# Recognizing a Charged Helical Surface on DarP

The site on DarP, a dual-action ribosomal maturation protein from Gammaproteobacteria, sets exposed hydrophobic side chains among basic ones, with an acidic patch at one end. A binder has to cover the nonpolar surface while leaving each nearby charge either a partner or access to water.

Target sequence: MTNEHDEDDFVSKSERKRDVLAITDLGRQLVDLPPGQLNELPLSDEVLAAVQLAKKIRNKHVGFKRQIQFIGKLLRHDDPQPIFDALAAKEQEHLHQQAHFHALEQWRDRILAEGDSAIQAFIDEHPGADRQHIRQLVRLAQKQKAENKPPAAFRELFKYLREIS

Starting minibinder, 81 residues: LPPYFEKELAELILDGRPGEALEELLEYLKKRVIDFDDDDTDDDDEDDDVTEEDLRDFIKALIEVSLEMIANYIEKIKAAR

In silico complex, binder last:
């Protein structure tokens, strides 16, 4: 038993095991996707049918496990890289939208707290923004808060900032 | 397995040849059941003997998915006409 050959086989075996696990995990991800998102992916008809079958037997432990392994076989045969790429692109778009939403919340809170200086900073980044409209929404939001009214202007300010961005 | 199995069966049905479509569907189901039941490798990684209930559940789901895909493809062809 030679360590050199065994080490090369072990490393290669470990890389193959990780690749198989990643493709099996891809199969499980596909089964968890809603049908609309699933239809947007570059799946063969055979892969799509196998995923739909897995969805129907999800609660049948042994059968489901075998079907996931079968999906993995299909994916390894058909080169799964286009599917990985499509999923990664969707995730990046989602993260971008979340970051954008969070940045707008920070702008709203800054504008309400700091007033004209934050309004000017926002306009510097978004020249189409209407300064007087933002001022009006800030005044109304502060009034609604002071009167314990529903925070309609607070929500409208966010909507306006999102519309301009 | 052909990549467009449900398309072939749908076209046979629409051509007035449902008996031939049924025969092909049964042959497909038999092949999938044999493949599902056969484990060609010793299961060092997984200790999964297929039970009769597991096989029954698989066959039911296989039939449902197959018929749904055939029916959907028939509707697609009818809409294109």
């Amino acid at each position: 038993m030679t360590n050199e050959h065994d080490e090369d086989d072990f490393v290669s075996k470990s890389e193959r095991k990780r690749d198989v696990l990643a493709i099996t995990d891809l199969g499980r991800q596909l089964v968890d996707l809603p049908p609309g998102q699933l239809n947007e992916l570059p799946l063969s008809d055979e892969v799509l049918a196998a995923v739909q079958l897995a969805k129907k037997i999800r609660n049948k432990h042994v059968g489901f496990k075998r079907q996931i392994q079968f999906i993995g076989k299909l994916l390894r045969h058909d080169d799964p890289q286009p599917i990985f790429d499509a999923l990664a692109a969707k995730e990046q778009e989602h993260l971008h939208q979340q970051a954008h939403f969070h940045a707008l919340e920070q702008w709203r809170d800054r504008i309400l707290a700091e007033g004209d200086s934050a309004i000017q900073a926002f306009i510097d980044e978004h020249p189409g923004a209407d300064r007087q409209h933002i001022r009006q929404l800030v005044r109304l939001a502060q009034k609604q808060k002071a009167e314990n009214k529903p925070p309609a202007a607070f929500r409208e300010l966010f909507k306006y900032l999102r519309e301009i961005s | 397995l052909p990549p467009y199995f449900e398309k072939e069966l749908a076209e046979l049905i629409l051509d007035g040849r449902p008996g031939e479509a049924l025969e092909e569907l049964l042959e497909y189901l038999k092949k999938r059941v044999i493949d599902f039941d056969d484990d060609d490798t010793d299961d060092d990684d997984e200790d999964d003997d297929v039970t009769e209930e597991d096989l029954r559940d698989f066959i039911k789901a296989l039939i449902e998915v197959s018929l749904e895909m055939i029916a959907n493809y028939i509707e697609k062809i009818k809409a294109a006409r």

All structures and all effects of sequence changes described here are computed predictions, not measurements. Each step is compared with the parent, the best design up to that point. Target residues are labelled as such, and all others belong to the binder.

## The charged contacts of the core

The first step is F36Y/D57W. In helix 2, F36 rests against target G63 and R66 and has a backbone hydrogen bond with the latter. In helix 3, D57 forms a salt bridge with target K60. Basically, the pair pushes predicted binding downward. The variant cannot be placed reliably on the target. An added hydroxyl, a bulky indole or the lost charge could each be responsible.

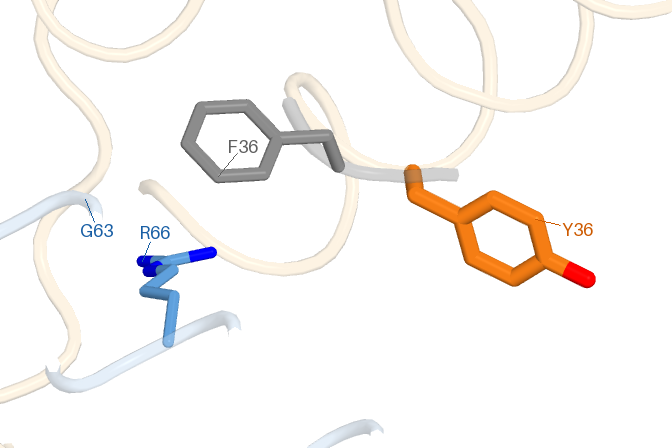
F36Y beside target G63 and R66, overlaid on the parent's pose, with the old side chain gray, the new one orange and target residues blue. Dashes in these pictures mark polar contacts in a single prediction; the text follows the consensus of the predictions, so the two can differ.

R32L/D48L alters R32 in helix 2, which lies against target F70, and loop residue D48, which pairs with target K65 and has a backbone hydrogen bond with target R66. Once the leucines are introduced, the modelled interaction weakens sharply. No dependable binding geometry emerges, so the loss cannot be traced to either position.

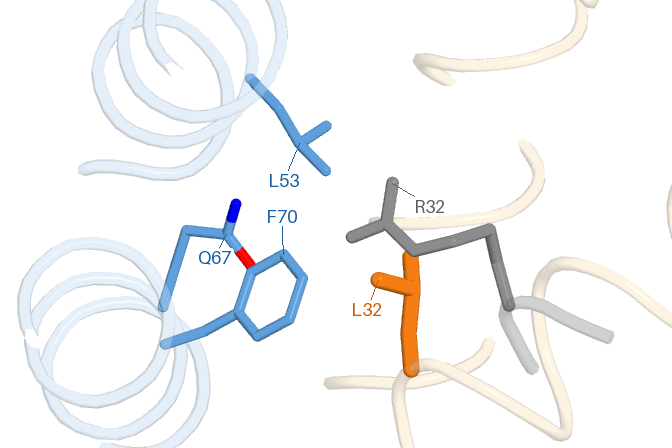
R32L with target L53, Q67 and F70.

E68S shortens a helix 3 glutamate that forms a salt bridge with target K56. Following this replacement, the complex is predicted to be less stable. Its arrangement is uncertain, but serine has neither the reach nor the charge of glutamate, which suggests that the ion pair matters.

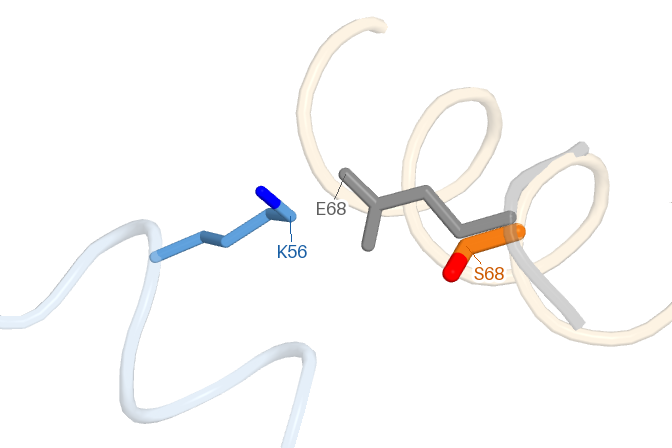
E68S and target K56, overlaid on the parent's pose.

## The acidic loop and the end of helix 2

D49V changes a loop residue that only grazes target V62. In essence, it pushes computed binding upward, and the variant becomes the parent. Valine makes equally little contact, although A61 now meets target K56. The benefit may be indirect, perhaps through loop conformation, since the local contacts do not explain it.

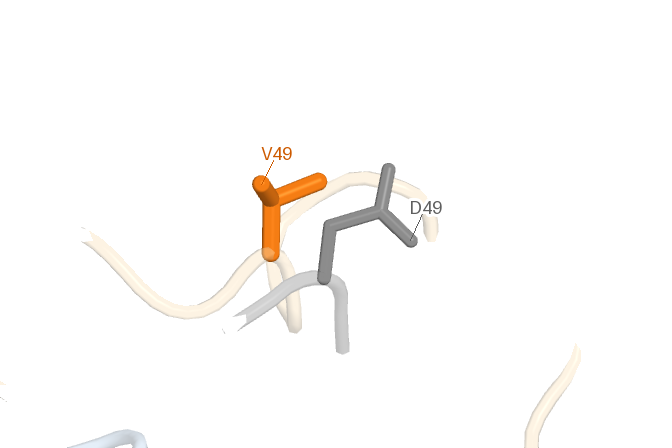
D49V, with no target residue near enough to draw.

L1G/D38E combines a terminal leucine that has no steady contact with a helix 2 aspartate that has a backbone hydrogen bond with target R66. Once both replacements are made, the predicted interaction weakens. G1 stays unengaged, E38 merely brushes target R66 and Q69, and the binder shifts. R32, F36 and F58 gain contacts with target Q67, Q69 and G63, respectively. However, F36 leaves target G63, and both F36 and D48 lose their backbone bonds with target R66. These losses plausibly outweigh the gains.

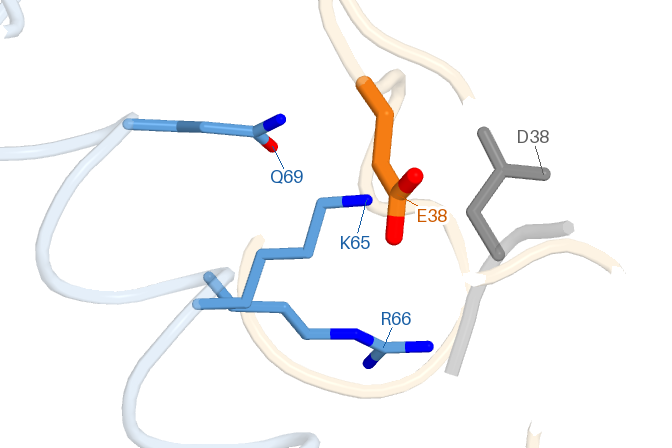
D38E with target K65, R66 and Q69, the parent overlaid on the new pose.

D38E/D39I repeats the replacement at position 38 and adds one at loop residue D39, which has no steady contact in this parent. Following this pair, the modelled complex is more stable, and both replacements are carried forward. E38 scarcely reaches target R66, while I39 lies across target R66, Q69 and F70. R32 gains a hydrogen bond to target Q67, and D37 a backbone bond with target R66. Isoleucine may help by covering the aromatic ring and the aliphatic stems beside it, but its contribution is not isolated.

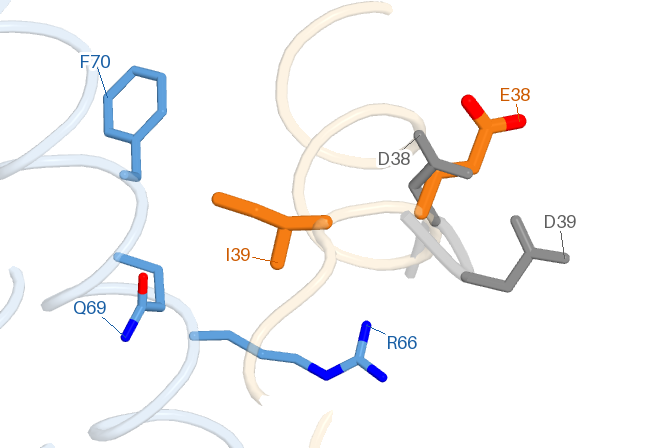
D38E/D39I with target R66, Q69 and F70, the parent overlaid on the new pose.

D48L/V49I involves D48, now linked to target R66 only by a backbone hydrogen bond, and V49, at the edge of target V62. Basically, predicted binding goes nowhere, and the parent stays. L48 keeps the bond and I49 remains peripheral. D48L is therefore tolerated in this setting, perhaps because a main-chain bond needs no particular side chain.

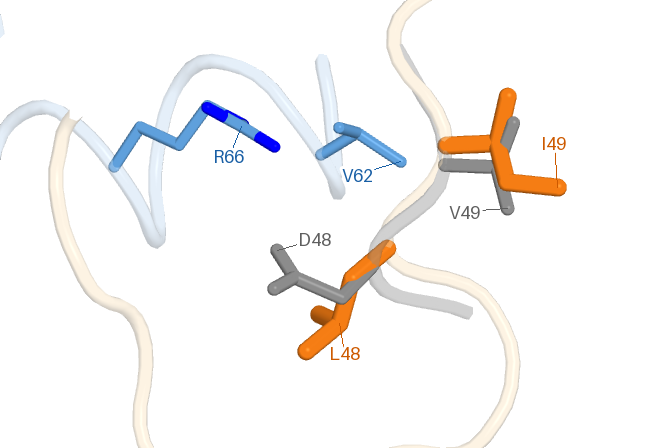
D48L/V49I with target V62 and R66.

## The acidic patch and the flanks of the site

In E6F/D37Y, E6 of helix 1 has no steady contact, although it lies near the like charge of target D45 in the starting design. D37 has its backbone bond with target R66. Once the aromatic residues are introduced, the computed interaction strengthens, giving a new parent. Y37 preserves the bond, while F6 covers target D45 and A49. P3, F5, F6 and K7 all gain backbone hydrogen bonds with target D45. Exchanging a carboxylate for a ring probably lets the start of helix 1 settle on the acidic patch, though Y37 may also contribute.

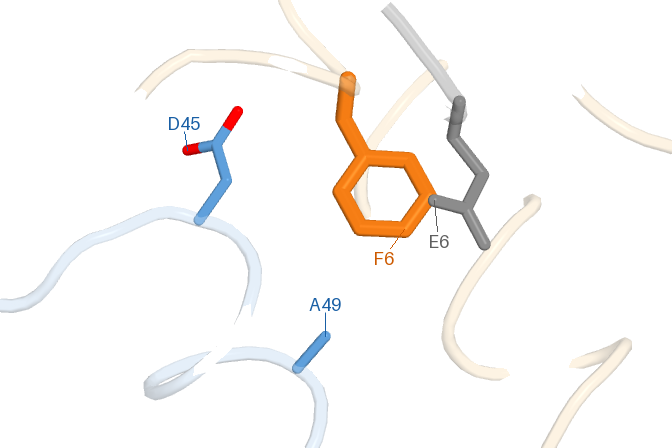
E6F with target D45 and A49.

L29I/V49E alters L29 in helix 2, which has no steady target contact, and V49, which skims target V62. Following these replacements, the predicted complex is about equally stable, and the parent is kept. Neither new residue engages further. P3 and K7 lose their bonds to target D45, and D48 loses a salt bridge that it makes with target R66 in the parent. Tolerance of glutamate suggests that the benefit of D49V is not simply removal of charge.

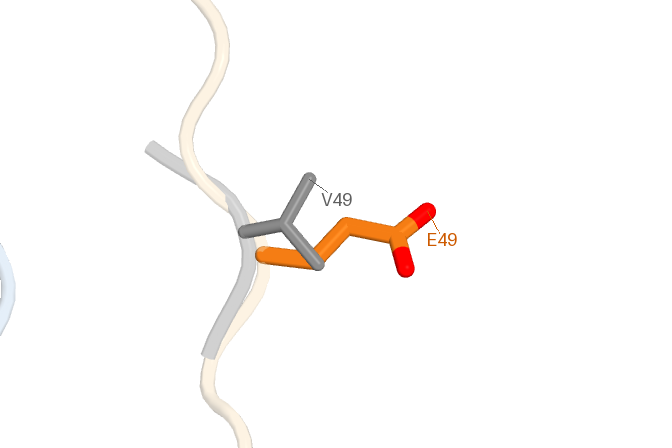
V49E, with no target residue near enough to draw.

## Side chains along the helices

R32E/E64D changes R32, which touches target F70 and hydrogen-bonds to target Q67, and E64, which forms a salt bridge with target K56. In effect, the pair moves modelled binding neither up nor down, and is not retained. E32 still meets target F70 but lacks the hydrogen bond, and D64 hardly reaches target K56. E68 may supply enough countercharge for that lysine.

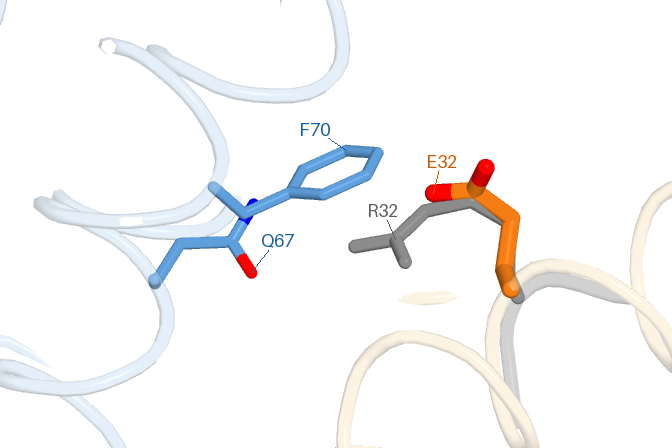
R32E with target Q67 and F70.

R32M changes only the arginine that contacts target Q67 and F70. Once methionine is introduced, the predicted interaction persists essentially unaltered, and the parent stands. M32 keeps only the contact with target F70. Arginine, glutamate and methionine all offer an unbranched stem to the ring, which may be what counts here.

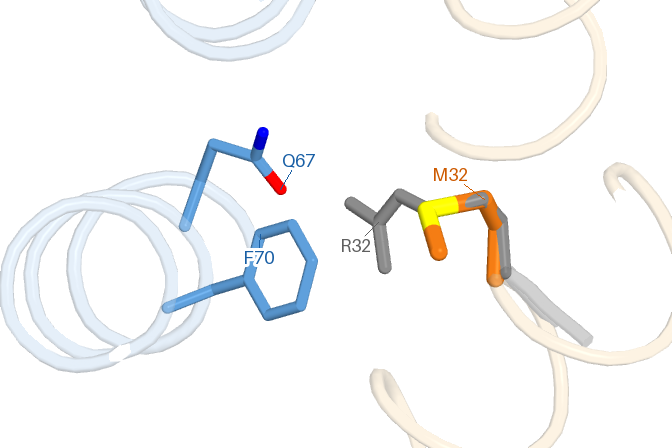
R32M with target Q67 and F70.

L1M/V65I modifies L1, now against target E46, and V65 of helix 3, nestled among target A49, Q52, L53 and K56. Following the pair, the complex is computed to be about as stable, and neither replacement is kept. Both new side chains retain their partners, as might be expected of conservative exchanges, although D43 loses a salt bridge with target K65.

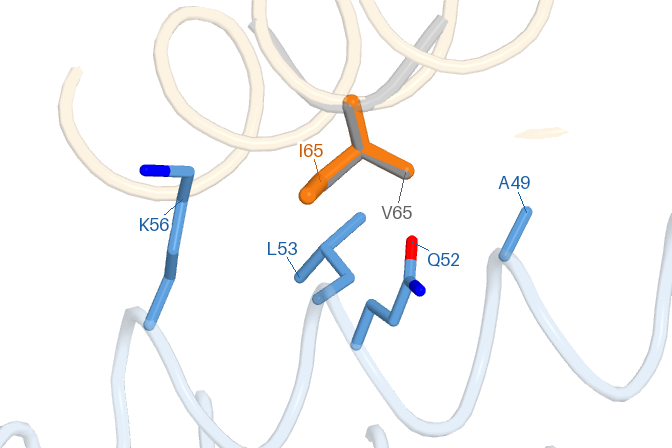
V65I among target A49, Q52, L53 and K56.

## The nonpolar patches and their rim

D35E/I39D alters D35, which touches target F70, and I39, which spans target R66, Q69 and F70. Basically, predicted binding stays level, and the parent remains. E35 only grazes target F70, and D39 has marginal contact with target R66, Q69 and K73. Elsewhere, F5 meets target E46 and M69 meets target A49, while P3 loses its bond to target D45. The new contacts may compensate, but I39 appears dispensable in this background.

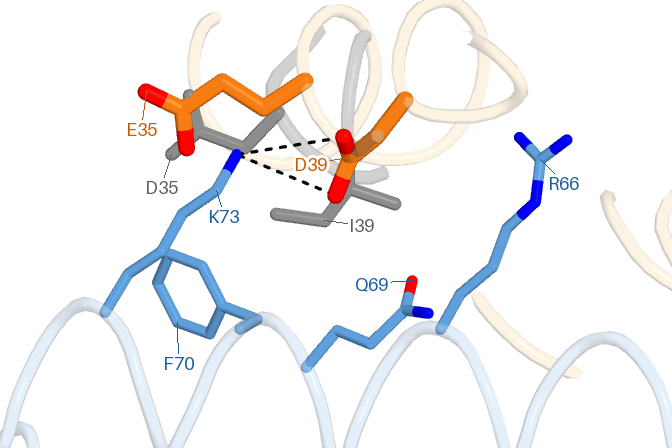
D35E/I39D with target R66, Q69, F70 and K73.

V50F enlarges a loop residue resting on target R66. Once it is introduced, the modelled interaction is much the same, so valine stays. F50 touches the same arginine, while D48 loses its salt bridge to it. The ring seems to fit without finding an additional partner.

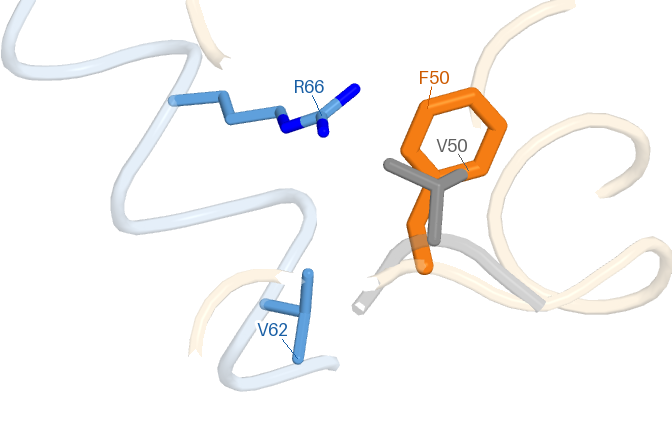
V50F with target V62 and R66.

F5R/L62F changes F5, which has a backbone bond with target D45, and L62, which lies against target L53. Following these replacements, the predicted complex is similarly stable, and the parent is unchanged. F62 maintains its contact, but R5 disengages, and P3, F6 and K7 lose their bonds to target D45. A new hydrogen bond from Y28 to target E46 and a salt bridge from D35 to target K73 may offset this.

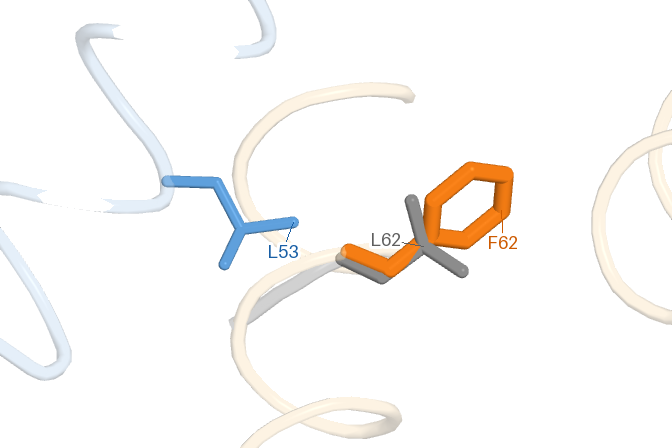
L62F with target L53.

L1K/T41Y replaces L1, which contacts target E46, and loop residue T41, on the fringe of target K65, R66 and Q69. Overall, the pair leaves computed binding about where it is, and is not adopted. K1 pairs with target D78 and Y41 rests on target Q69, while D43 loses its salt bridge with target K65. These exchanges at the rim appear to cancel.

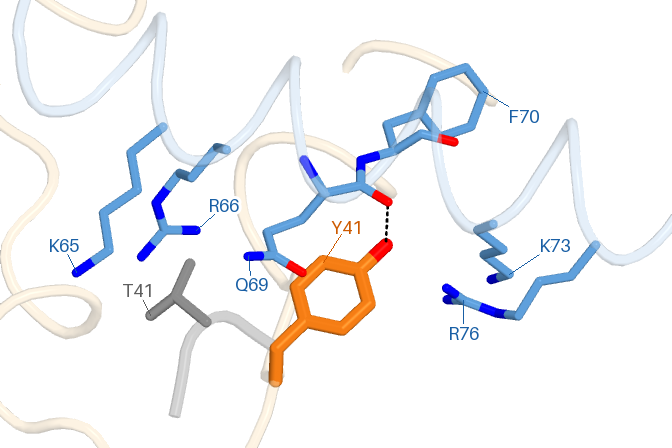
T41Y with target K65, R66, Q69, F70, K73 and R76.

## The interface as a whole

The best design carries E6F/D37Y/D38E/D39I/D49V. Its interface is modelled with confidence, and it is predicted to bind far better than the starting design.

Its sequence: LPPYFFKELAELILDGRPGEALEELLEYLKKRVIDFYEIDTDDDDEDDVVTEEDLRDFIKALIEVSLEMIANYIEKIKAAR

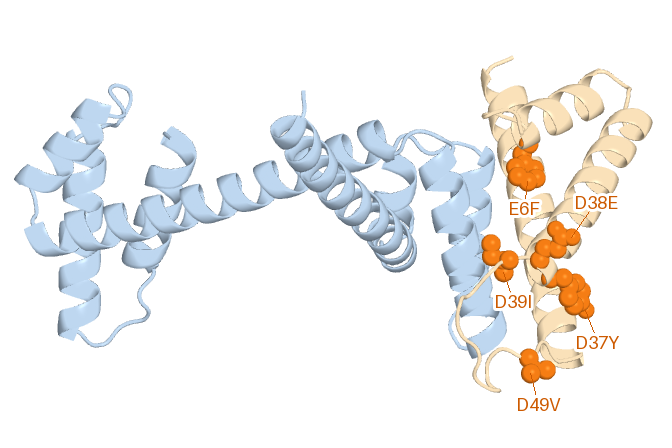
The final complex, with the target pale blue, the binder pale orange and side chains that differ from the start as orange spheres.

The predictions favor a nonpolar face on helix 3, with F58, A61, L62 and V65 covering target L53. Acidic side chains flank it, D57 pairing with target K60, and E64 and E68 with target K56. They also favor surrounding target R66 with F36, nonpolar loop residues and backbone hydrogen bonds. At the acidic patch, they favor an uncharged ring at position 6, with the neighbouring backbone bonded to target D45.

Position 32 accepts several side chains with flexible stems against target F70, and position 49 does better with valine than aspartate. Extra bulk at 50, 62 or 65 brings no evident predicted gain. The changes to avoid, at least in the backgrounds tried, are E68S and the pairs F36Y/D57W, L1G/D38E and especially R32L/D48L.